# Binding a mixed aromatic and polar site on DinB

This site on the damage-inducible protein DinB from Flavobacteriaceae places aromatic rings beside acidic side chains, histidines and loop backbone. The chemical problem is to cover the rings without leaving the neighbouring polar groups cut off from water and short of hydrogen-bond partners.

Target sequence: MMLTNTILEEFIEEMDTTIRIFEALTDEMFDFSPHKKSKTVEELANHMVLIPSWVVAILGSPILDWAQYTPPAPITNVKDLINTYKENIASAIKSFNYIVDKDLTIEWTMKNGDFTFFTVPKYVAIKKLIINHTIHHRAQMGVNLRLNDIDLPASYVSSADENLFS

Starting minibinder, 84 residues: GHKKQIKQHLDVLRKLGYKDFKIEIEKMESGEHLFEFTAFYKHLKRWITTELPVSGVNLSIEEDLEESILNVIAKFIMENIFPN

Structure prediction before any mutation:
């Protein structure tokens, strides 16, 4: 269980950090975008909320076929974003209870009908599509917060506005 | 060829709330062709565009054109629907 526990601990840590970023958002920010070609805060937040929901799809099946997928409707306020994000995280944590290290080496495929996007081991999918992807978008949201003069929560060690090791 | 896969991608995009698809192709100063795929996202009422520069495409060859179209739509799906 060493690989599974290490990945789960990293997942929890990164999701908790991201919750703190969501808690800094306001509903008034939703239409903000740093550039006309960039996602708005609302678009980015809705994308980020879905990321932990993919853990269940990765751990519970060898395949995700987009032909069979129906996404939820977009969320329009910060309170519902946080509640939904926490629910998706809880479901993800539960799905780790049903696997062992060997399961994480099994290949996982993302496809649409007969078109394959990629096939990778499940641990690679979790590391890249869930954890690294969340960190990437969290950094983008941090820029949106700064541009709206909102204090940044610490993400790893400290931010200009917060020190986790005080 | 690629027409079936393009249709499959557009069908998924319609299911996910996208509509009014457009492909635009521009010749760049580099000699590459810039493929732009644009769709309207109904749930947020916004137009979303993905761009893909393509080297060495012959627009007169149907298979080359279709492959480039498939690739820009696949890129749109990866940027806007899948975790990246």
């Amino acid at each position: 269980m060493m690989l599974t526990n290490t990945i789960l601990e990293e997942f929890i840590e990164e999701m908790d950090t991201t919750i703190r970023i969501f808690e800094a958002l306001t509903d008034e920010m939703f239409d903000f975008s740093p550039h006309k070609k960039s996602k708005t805060v609302e678009e980015l937040a809705n994308h980020m909320v879905l990321i932990p929901s993919w853990v269940v799809a990765i751990l519970g099946s060898p395949i995700l076929d987009w032909a069979q997928y129906t996404p939820p409707a977009p969320i329009t306020n910060v309170k519902d974003l946080i509640n939904t994000y926490k629910e998706n995280i809880a479901s993800a944590i539960k799905s780790f209870n049903y696997i062992v290290d060997k399961d994480l080496t099994i290949e996982w495929t993302m496809k649409n009908g007969d078109f394959t996007f990629f096939t990778v081991p499940k641990y690679v999918a979790i590391k890249k599509l869930i954890i690294n992807h969340t960190i990437h978008h969290r950094a983008q949201m941090g820029v949106n917060l700064r541009l709206n003069d909102i204090d940044l929560p610490a993400s790893y060690v400290s931010s200009a506005d917060e020190n986790l090791f005080s | 060829g690629h027409k079936k896969q393009i249709k499959q991608h557009l069908d998924v995009l319609r299911k996910l709330g996208y509509k009014d698809f457009k492909i635009e192709i521009e010749k760049m100063e580099s000699g590459e062709h810039l493929f732009e795929f644009t769709a309207f996202y109904k749930h947020l009422k916004r137009w979303i565009t993905t761009e893909l520069p393509v080297s060495g495409v012959n627009l007169s060859i149907e298979e080359d054109l279709e492959e480039s179209i498939l690739n820009v739509i696949a890129k749109f799906i990866m940027e806007n629907i899948f975790p990246n």

All structures and outcomes here are predictions from a structural model, plausible but not verified by measurement. Each trial mutates the best binder so far, called the baseline, and is judged against it. Mutations carry forward only where stated.

## The target's Phe115 loop and the backbone around Trp66

The first trial, Leu70Phe, changes a leucine in the binder's second helix that rests against target Phe115. Introduce it and what you get is a large predicted decline in binding. No reliable bound arrangement emerges, so the cause is uncertain, but a rigid ring may not fit where leucine does.

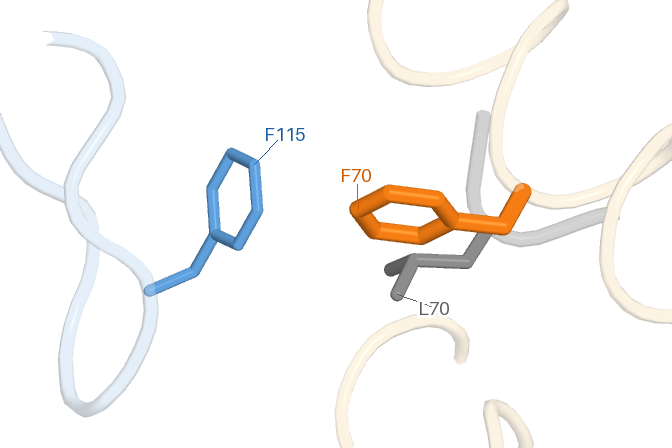
Leu70Phe beside target Phe115, with the old side chain in gray, the new one in orange and the target in blue. Here and below, any dashes link polar atoms that lie close in one sampled model; the text follows the consensus of the predictions, so the two can differ.

Gln5Asp alters a first-helix residue that also lies against target Phe115. There is reason to expect that it makes binding weaker. The new contacts cannot be assigned, though aspartate is shorter and may bring a repulsive charge near target Asp114.

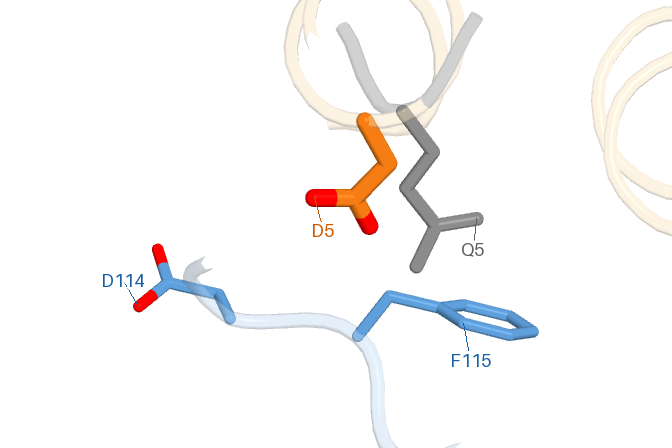
Gln5Asp with target Asp114 and Phe115.

Lys15Val replaces a first-helix lysine that hydrogen-bonds to the target backbone at Trp66, Ala67 and Tyr69. The predicted binding verdict: much worsened. The binder's placement becomes uncertain, plausibly because valine has neither the reach nor the amino group to make those bonds.

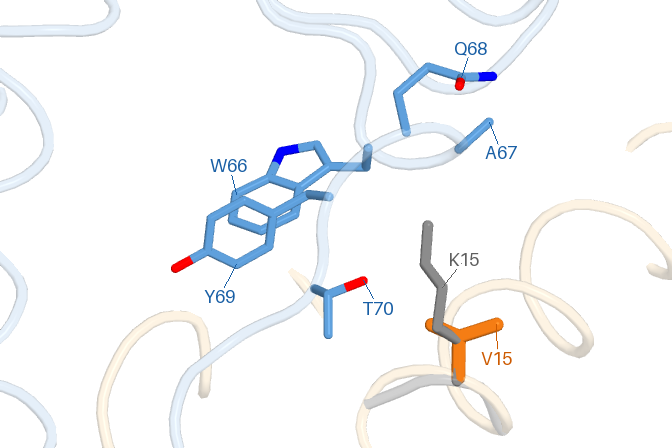
Lys15Val laid onto the earlier pose, beside target Trp66 through Thr70.

Gln5Val returns to the binder glutamine that touches target Phe115. Make this mutation and computed binding falls sharply. There is no dependable complex to inspect, but valine is short, and its branching close to the backbone suits helices poorly.

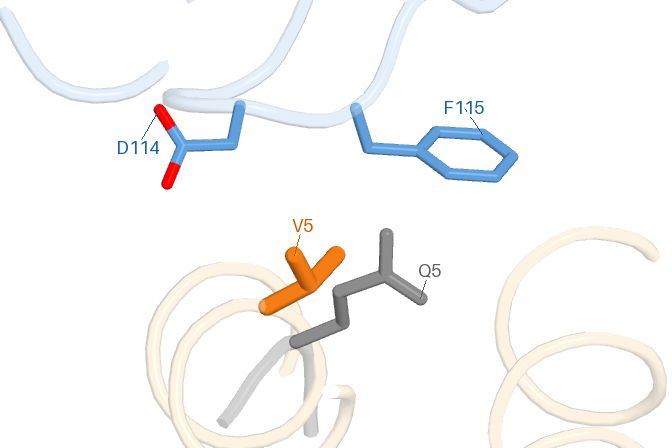
Gln5Val near target Asp114 and Phe115.

Gln5Asn and Lys15Met together change the binder's contact with target Phe115 and its bonds to the backbone around target Trp66. Binding can be expected to become far weaker. The variant finds no convincing position, and neither mutation can be blamed alone, although asparagine loses reach and methionine's side chain donates no hydrogen bonds.

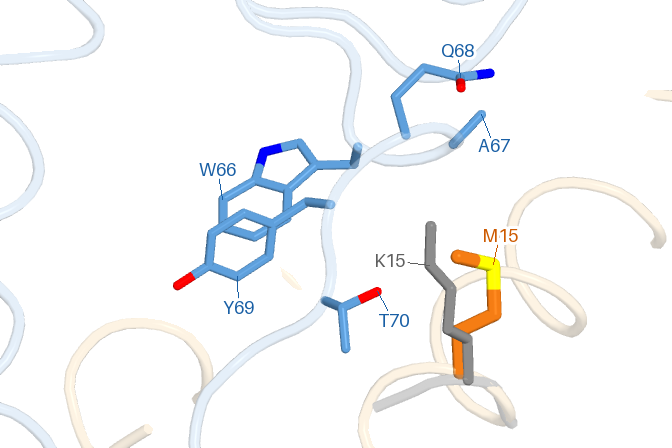
Lys15Met superimposed on the earlier pose, with target Trp66 through Thr70.

Lys15Tyr is paired with Phe82His, changing that same lysine and a second-helix ring that meets target Trp66, Met110 and Phe117. The modelled verdict on the pair: binding is greatly worsened. No trustworthy contacts are available. Tyrosine may fail to reproduce lysine's bonds, histidine may be too polar for its surroundings, or both.

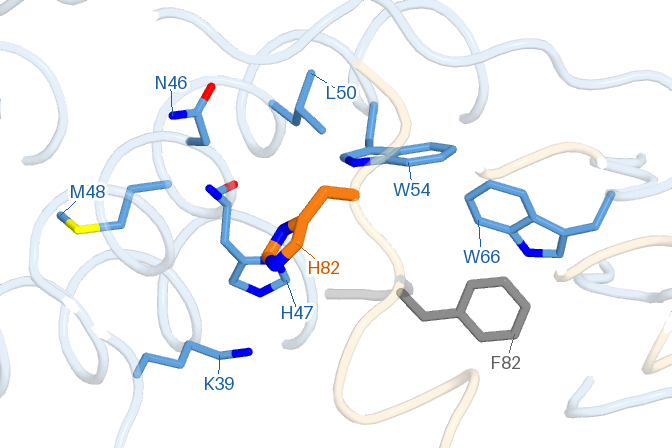
Phe82His laid onto the earlier pose, near target His47, Trp54 and Trp66.

Gln5Tyr puts a ring in place of the binder glutamine beside target Phe115. Introduce it and the prediction shows essentially no shift in binding, so the baseline stands. Tyrosine touches target Asp114 and Phe115. Elsewhere, binder Met78 gains contact with target Met110, while binder Ala74 loses target Phe115. Set against the shorter replacements, this suggests that position 5 needs reach.

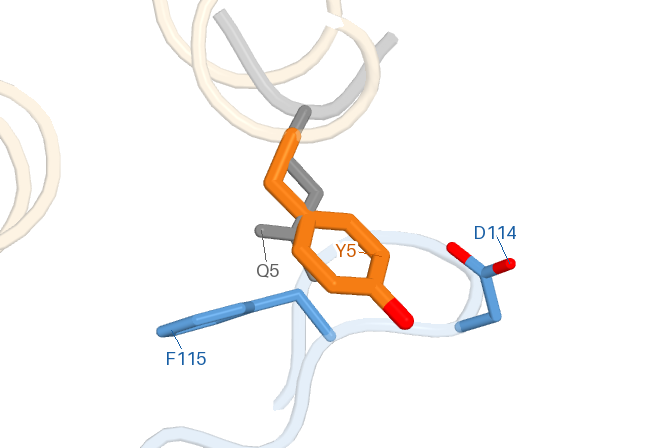
Gln5Tyr alongside target Asp114 and Phe115.

## The target's glutamate pair and histidines

Leu44Glu changes a binder loop residue that lies against target Glu42 and Glu43. There is reason to expect much weaker binding. The complex is poorly defined, and repulsion between the added carboxylate and those glutamates is a likely cause.

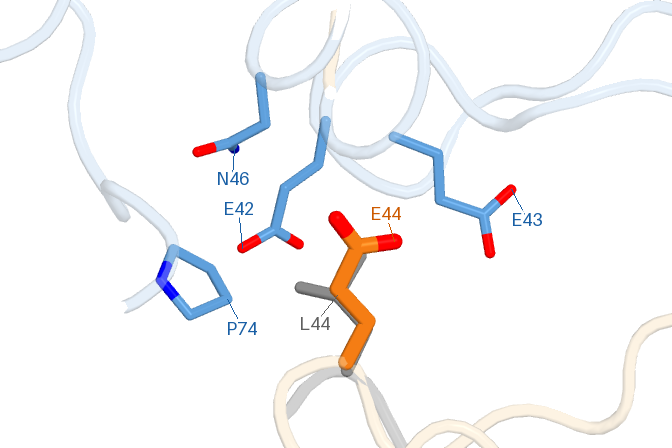
Leu44Glu superimposed on the earlier pose, near target Glu42 and Glu43.

Pro83Gly, in the binder's tail, removes a proline that touches target Trp54 and His133. The predicted binding verdict: improved, and the mutation enters the baseline. Those packing contacts give way to a hydrogen bond from the glycine backbone to target His47. The backbones of binder Ile81 and Phe82 now bond to target His47 and His133 respectively, and binder Gln5 bonds to target Asp114. Without proline's constraint, the tail probably turns its backbone more easily toward the histidines.

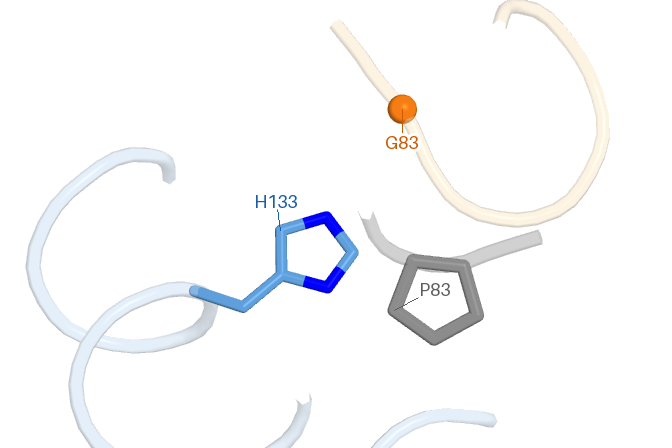
Pro83Gly near target His133, with the old binder laid onto the new pose.

## Around target Trp66 and Asn112

Val12Asn changes a first-helix valine that sits against target Trp66. Introduce it and what you get is a steep decline in modelled binding. No clear docking arrangement remains, perhaps because an amide is costly to bury against the tryptophan.

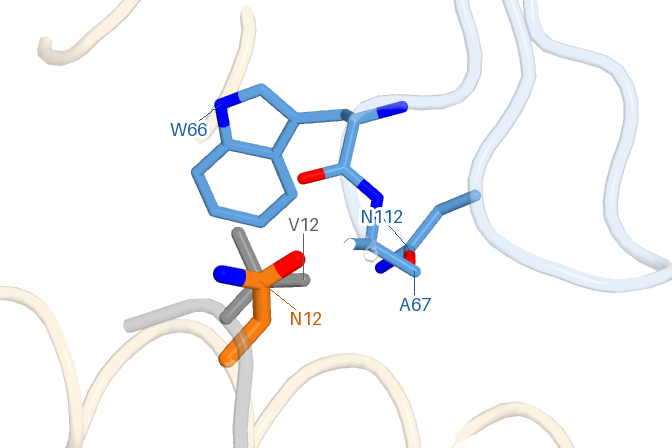
Val12Asn with target Trp66, Ala67 and Asn112.

His9Leu replaces a first-helix histidine that hydrogen-bonds to target Asn112 and touches both it and Phe115. The expectation is weaker binding. Leucine keeps only the packing against Asn112, and bonds from binder Gln5 to target Asp114 and from binder Lys15 to target Trp66 disappear. Binder Gln8, Val12 and Gly83 gain contacts with target Asp114, Asn112 and His133 respectively, but these apparently do not offset the losses.

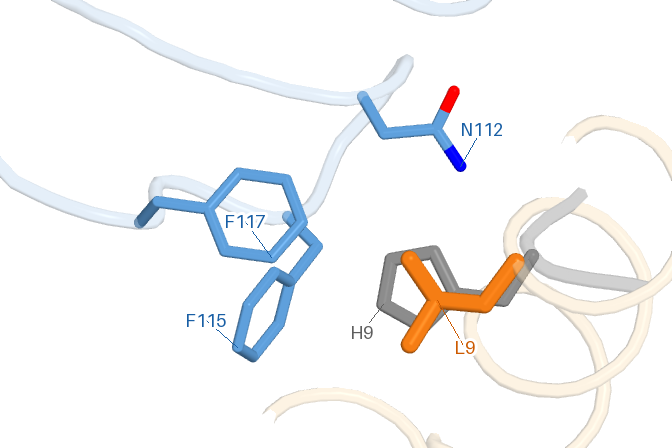
His9Leu with target Asn112, Phe115 and Phe117.

Leu16His and Phe82Val come together. The first-helix leucine touches target Tyr69 and Pro71, while the phenylalanine meets target Trp54, Trp66 and Met110 and bonds through its backbone to His133. The computed binding verdict: greatly improved, and both mutations carry forward.

Binder His16 keeps leucine's partners. Binder Val82 retains only target Trp66 and Met110, and binder Ile81 loses its bond to target His47. These contacts do not explain the gain. A smaller hydrophobe at 82 may relieve crowding, but neither mutation is tested alone.

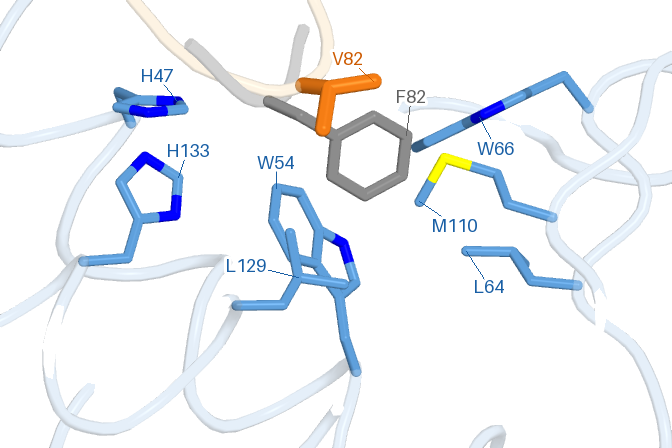
Phe82Val among target His47, Trp54, Trp66, Met110 and His133.

## The polar rim and its backbone groups

Leu44Phe and Arg46Leu change the binder's leucine against target Glu43 and a third-strand arginine. That arginine forms a salt bridge with Glu43 and bonds to the target backbone at Lys36 and Ser38. Introduce both and predicted binding drops a long way. The pair yields no credible bound structure. Losing arginine's polar contacts is a plausible cause, though phenylalanine's bulk may contribute.

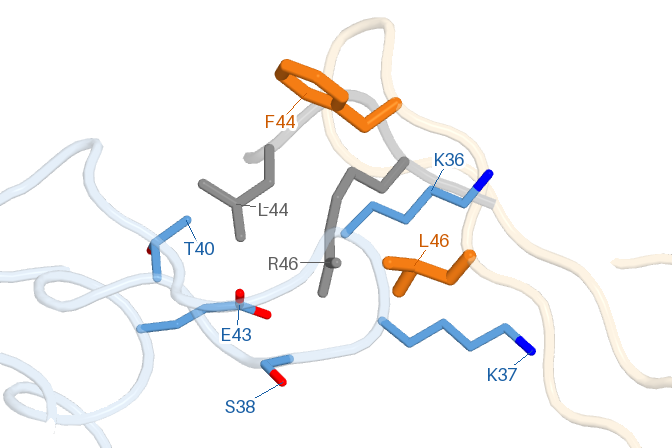
Arg46Leu and Leu44Phe laid onto the earlier pose, near target Lys36, Ser38 and Glu43.

His9Tyr and Asn80His replace the binder histidine that contacts target Asn112 and Phe115, and a second-helix asparagine that only grazes target Lys39. There is reason to expect far weaker binding. The resulting geometry is unreliable. Disrupting the bond to Asn112 would fit the His9Leu result, but a role for Asn80His cannot be excluded.

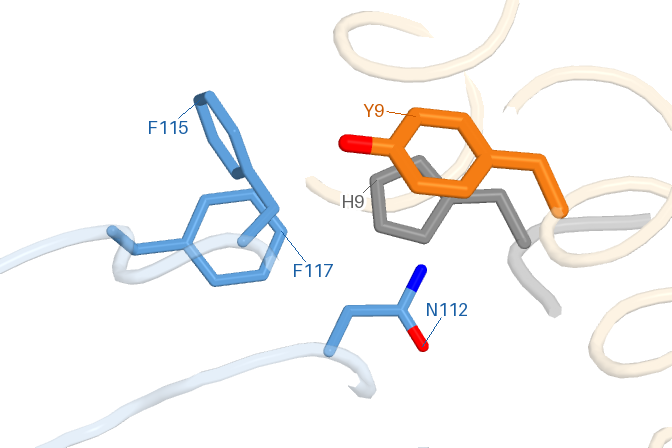
His9Tyr beside target Asn112, Phe115 and Phe117.

Lys15His exchanges the binder lysine that bonds to the backbone of target Trp66, Ala67 and Tyr69 and now also touches Pro71. The predicted binding verdict: worsened. Histidine keeps only the Pro71 contact. As the other replacements here suggest, those backbone groups probably need a long, flexible donor.

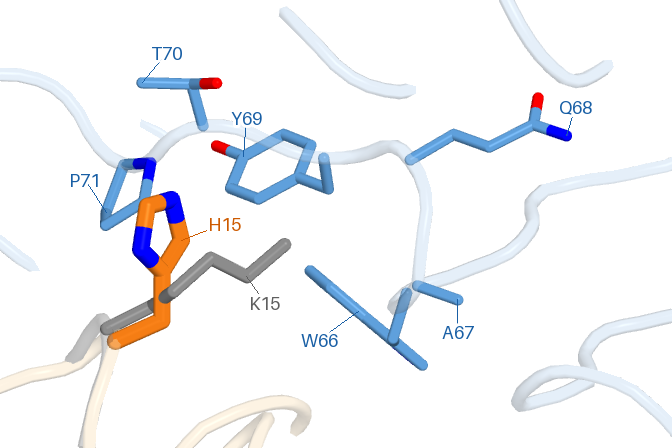
Lys15His along target Trp66 through Pro71.

Leu44Thr changes the binder's loop leucine, which rests on target Glu43. Make this mutation and what you get is an improvement in predicted binding, so it joins the baseline. Threonine still touches Glu43 and adds a hydrogen bond to it. A small, neutral donor seems to suit this acidic surface.

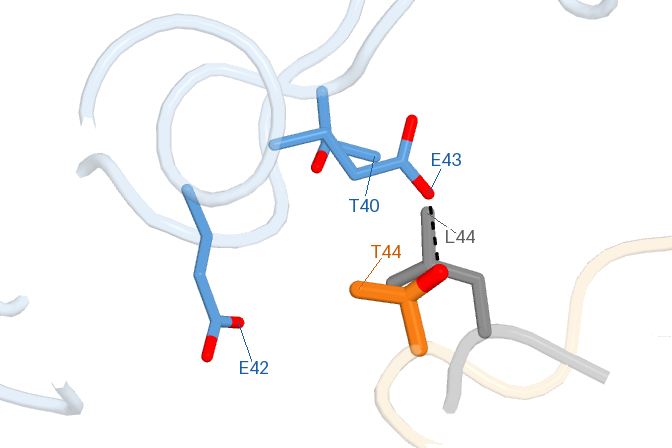
Leu44Thr with target Thr40, Glu42 and Glu43.

## The ring of target Trp66

Val12Leu and Glu36Lys alter the binder valine against target Trp66 and a second-strand glutamate with no lasting target contact. Binding is expected to be neither noticeably stronger nor weaker, and neither mutation is kept. Leucine touches target Trp66 and Asn112, binder Gln5 gains a bond to the backbone of target Asp114, and the new lysine finds no regular partner. Position 12 appears to tolerate a slightly larger hydrophobe, at least in this pairing.

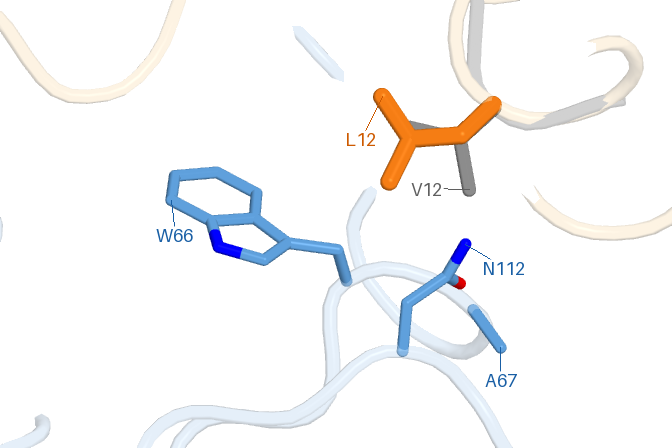
Val12Leu near target Trp66, Ala67 and Asn112.

Ile81Phe replaces a second-helix isoleucine that also leans on target Trp66. The computed binding verdict: roughly steady, leaving the baseline unchanged. The ring keeps that contact, and binder Val12, His16 and Met78 gain packing against target Asn112, Trp66 and Met110 respectively. However, binder Lys15 and Val82 lose their contacts with Trp66, and binder Gly83 loses its bond to target His133. The gains and losses may simply cancel.

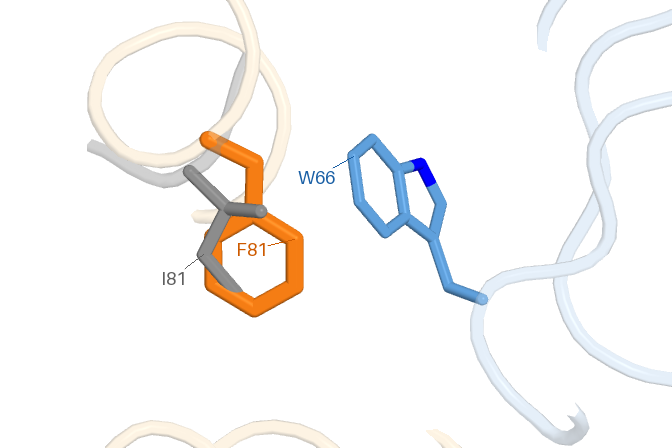
Ile81Phe beside target Trp66.

## What this site wants from a binder

The best design overall carries Leu16His, Leu44Thr, Phe82Val and Pro83Gly. Its interface is modelled with confidence, and its predicted binding is far better than that of the starting design.

Final binder sequence: GHKKQIKQHLDVLRKHGYKDFKIEIEKMESGEHLFEFTAFYKHTKRWITTELPVSGVNLSIEEDLEESILNVIAKFIMENIVGN

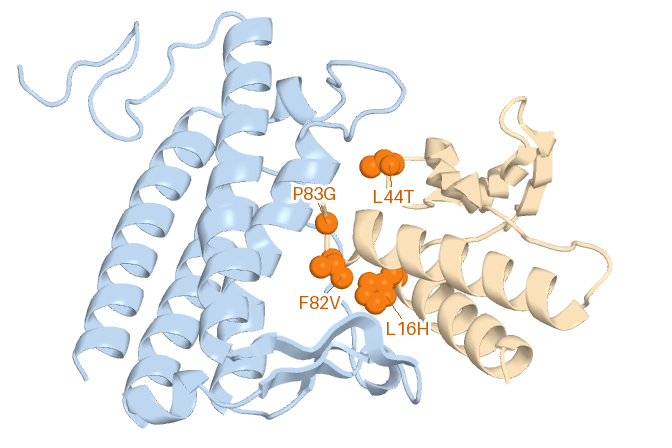
The final complex, with the target in pale blue, the binder in pale orange and side chains that differ from the start as orange spheres.

On the binder's first helix, the predictions favor Lys15 to reach the target backbone around Trp66, and His9 to bond with target Asn112. They also favor a long side chain at 5, glutamine or tyrosine, and an aliphatic one at 12. Facing target Glu43, they prefer a small hydrogen-bond donor, binder Thr44, alongside the positive charge of binder Arg46.

On the second helix, binder Leu70, Ala74, Ile77 and Met78 cover target Phe115, Phe117 and Phe118, though only Leu70 is varied. Isoleucine and phenylalanine serve about equally at binder position 81, while a flexible Gly83 appears to let the tail's backbone meet the target's histidines. Binder His16 and Val82 are favored as a pair.

The predictions argue against short side chains at binder position 5, asparagine at 12, a negative charge at 44 and phenylalanine at 70, and against giving up the hydrogen-bonding side chains at 9, 15 and probably 46.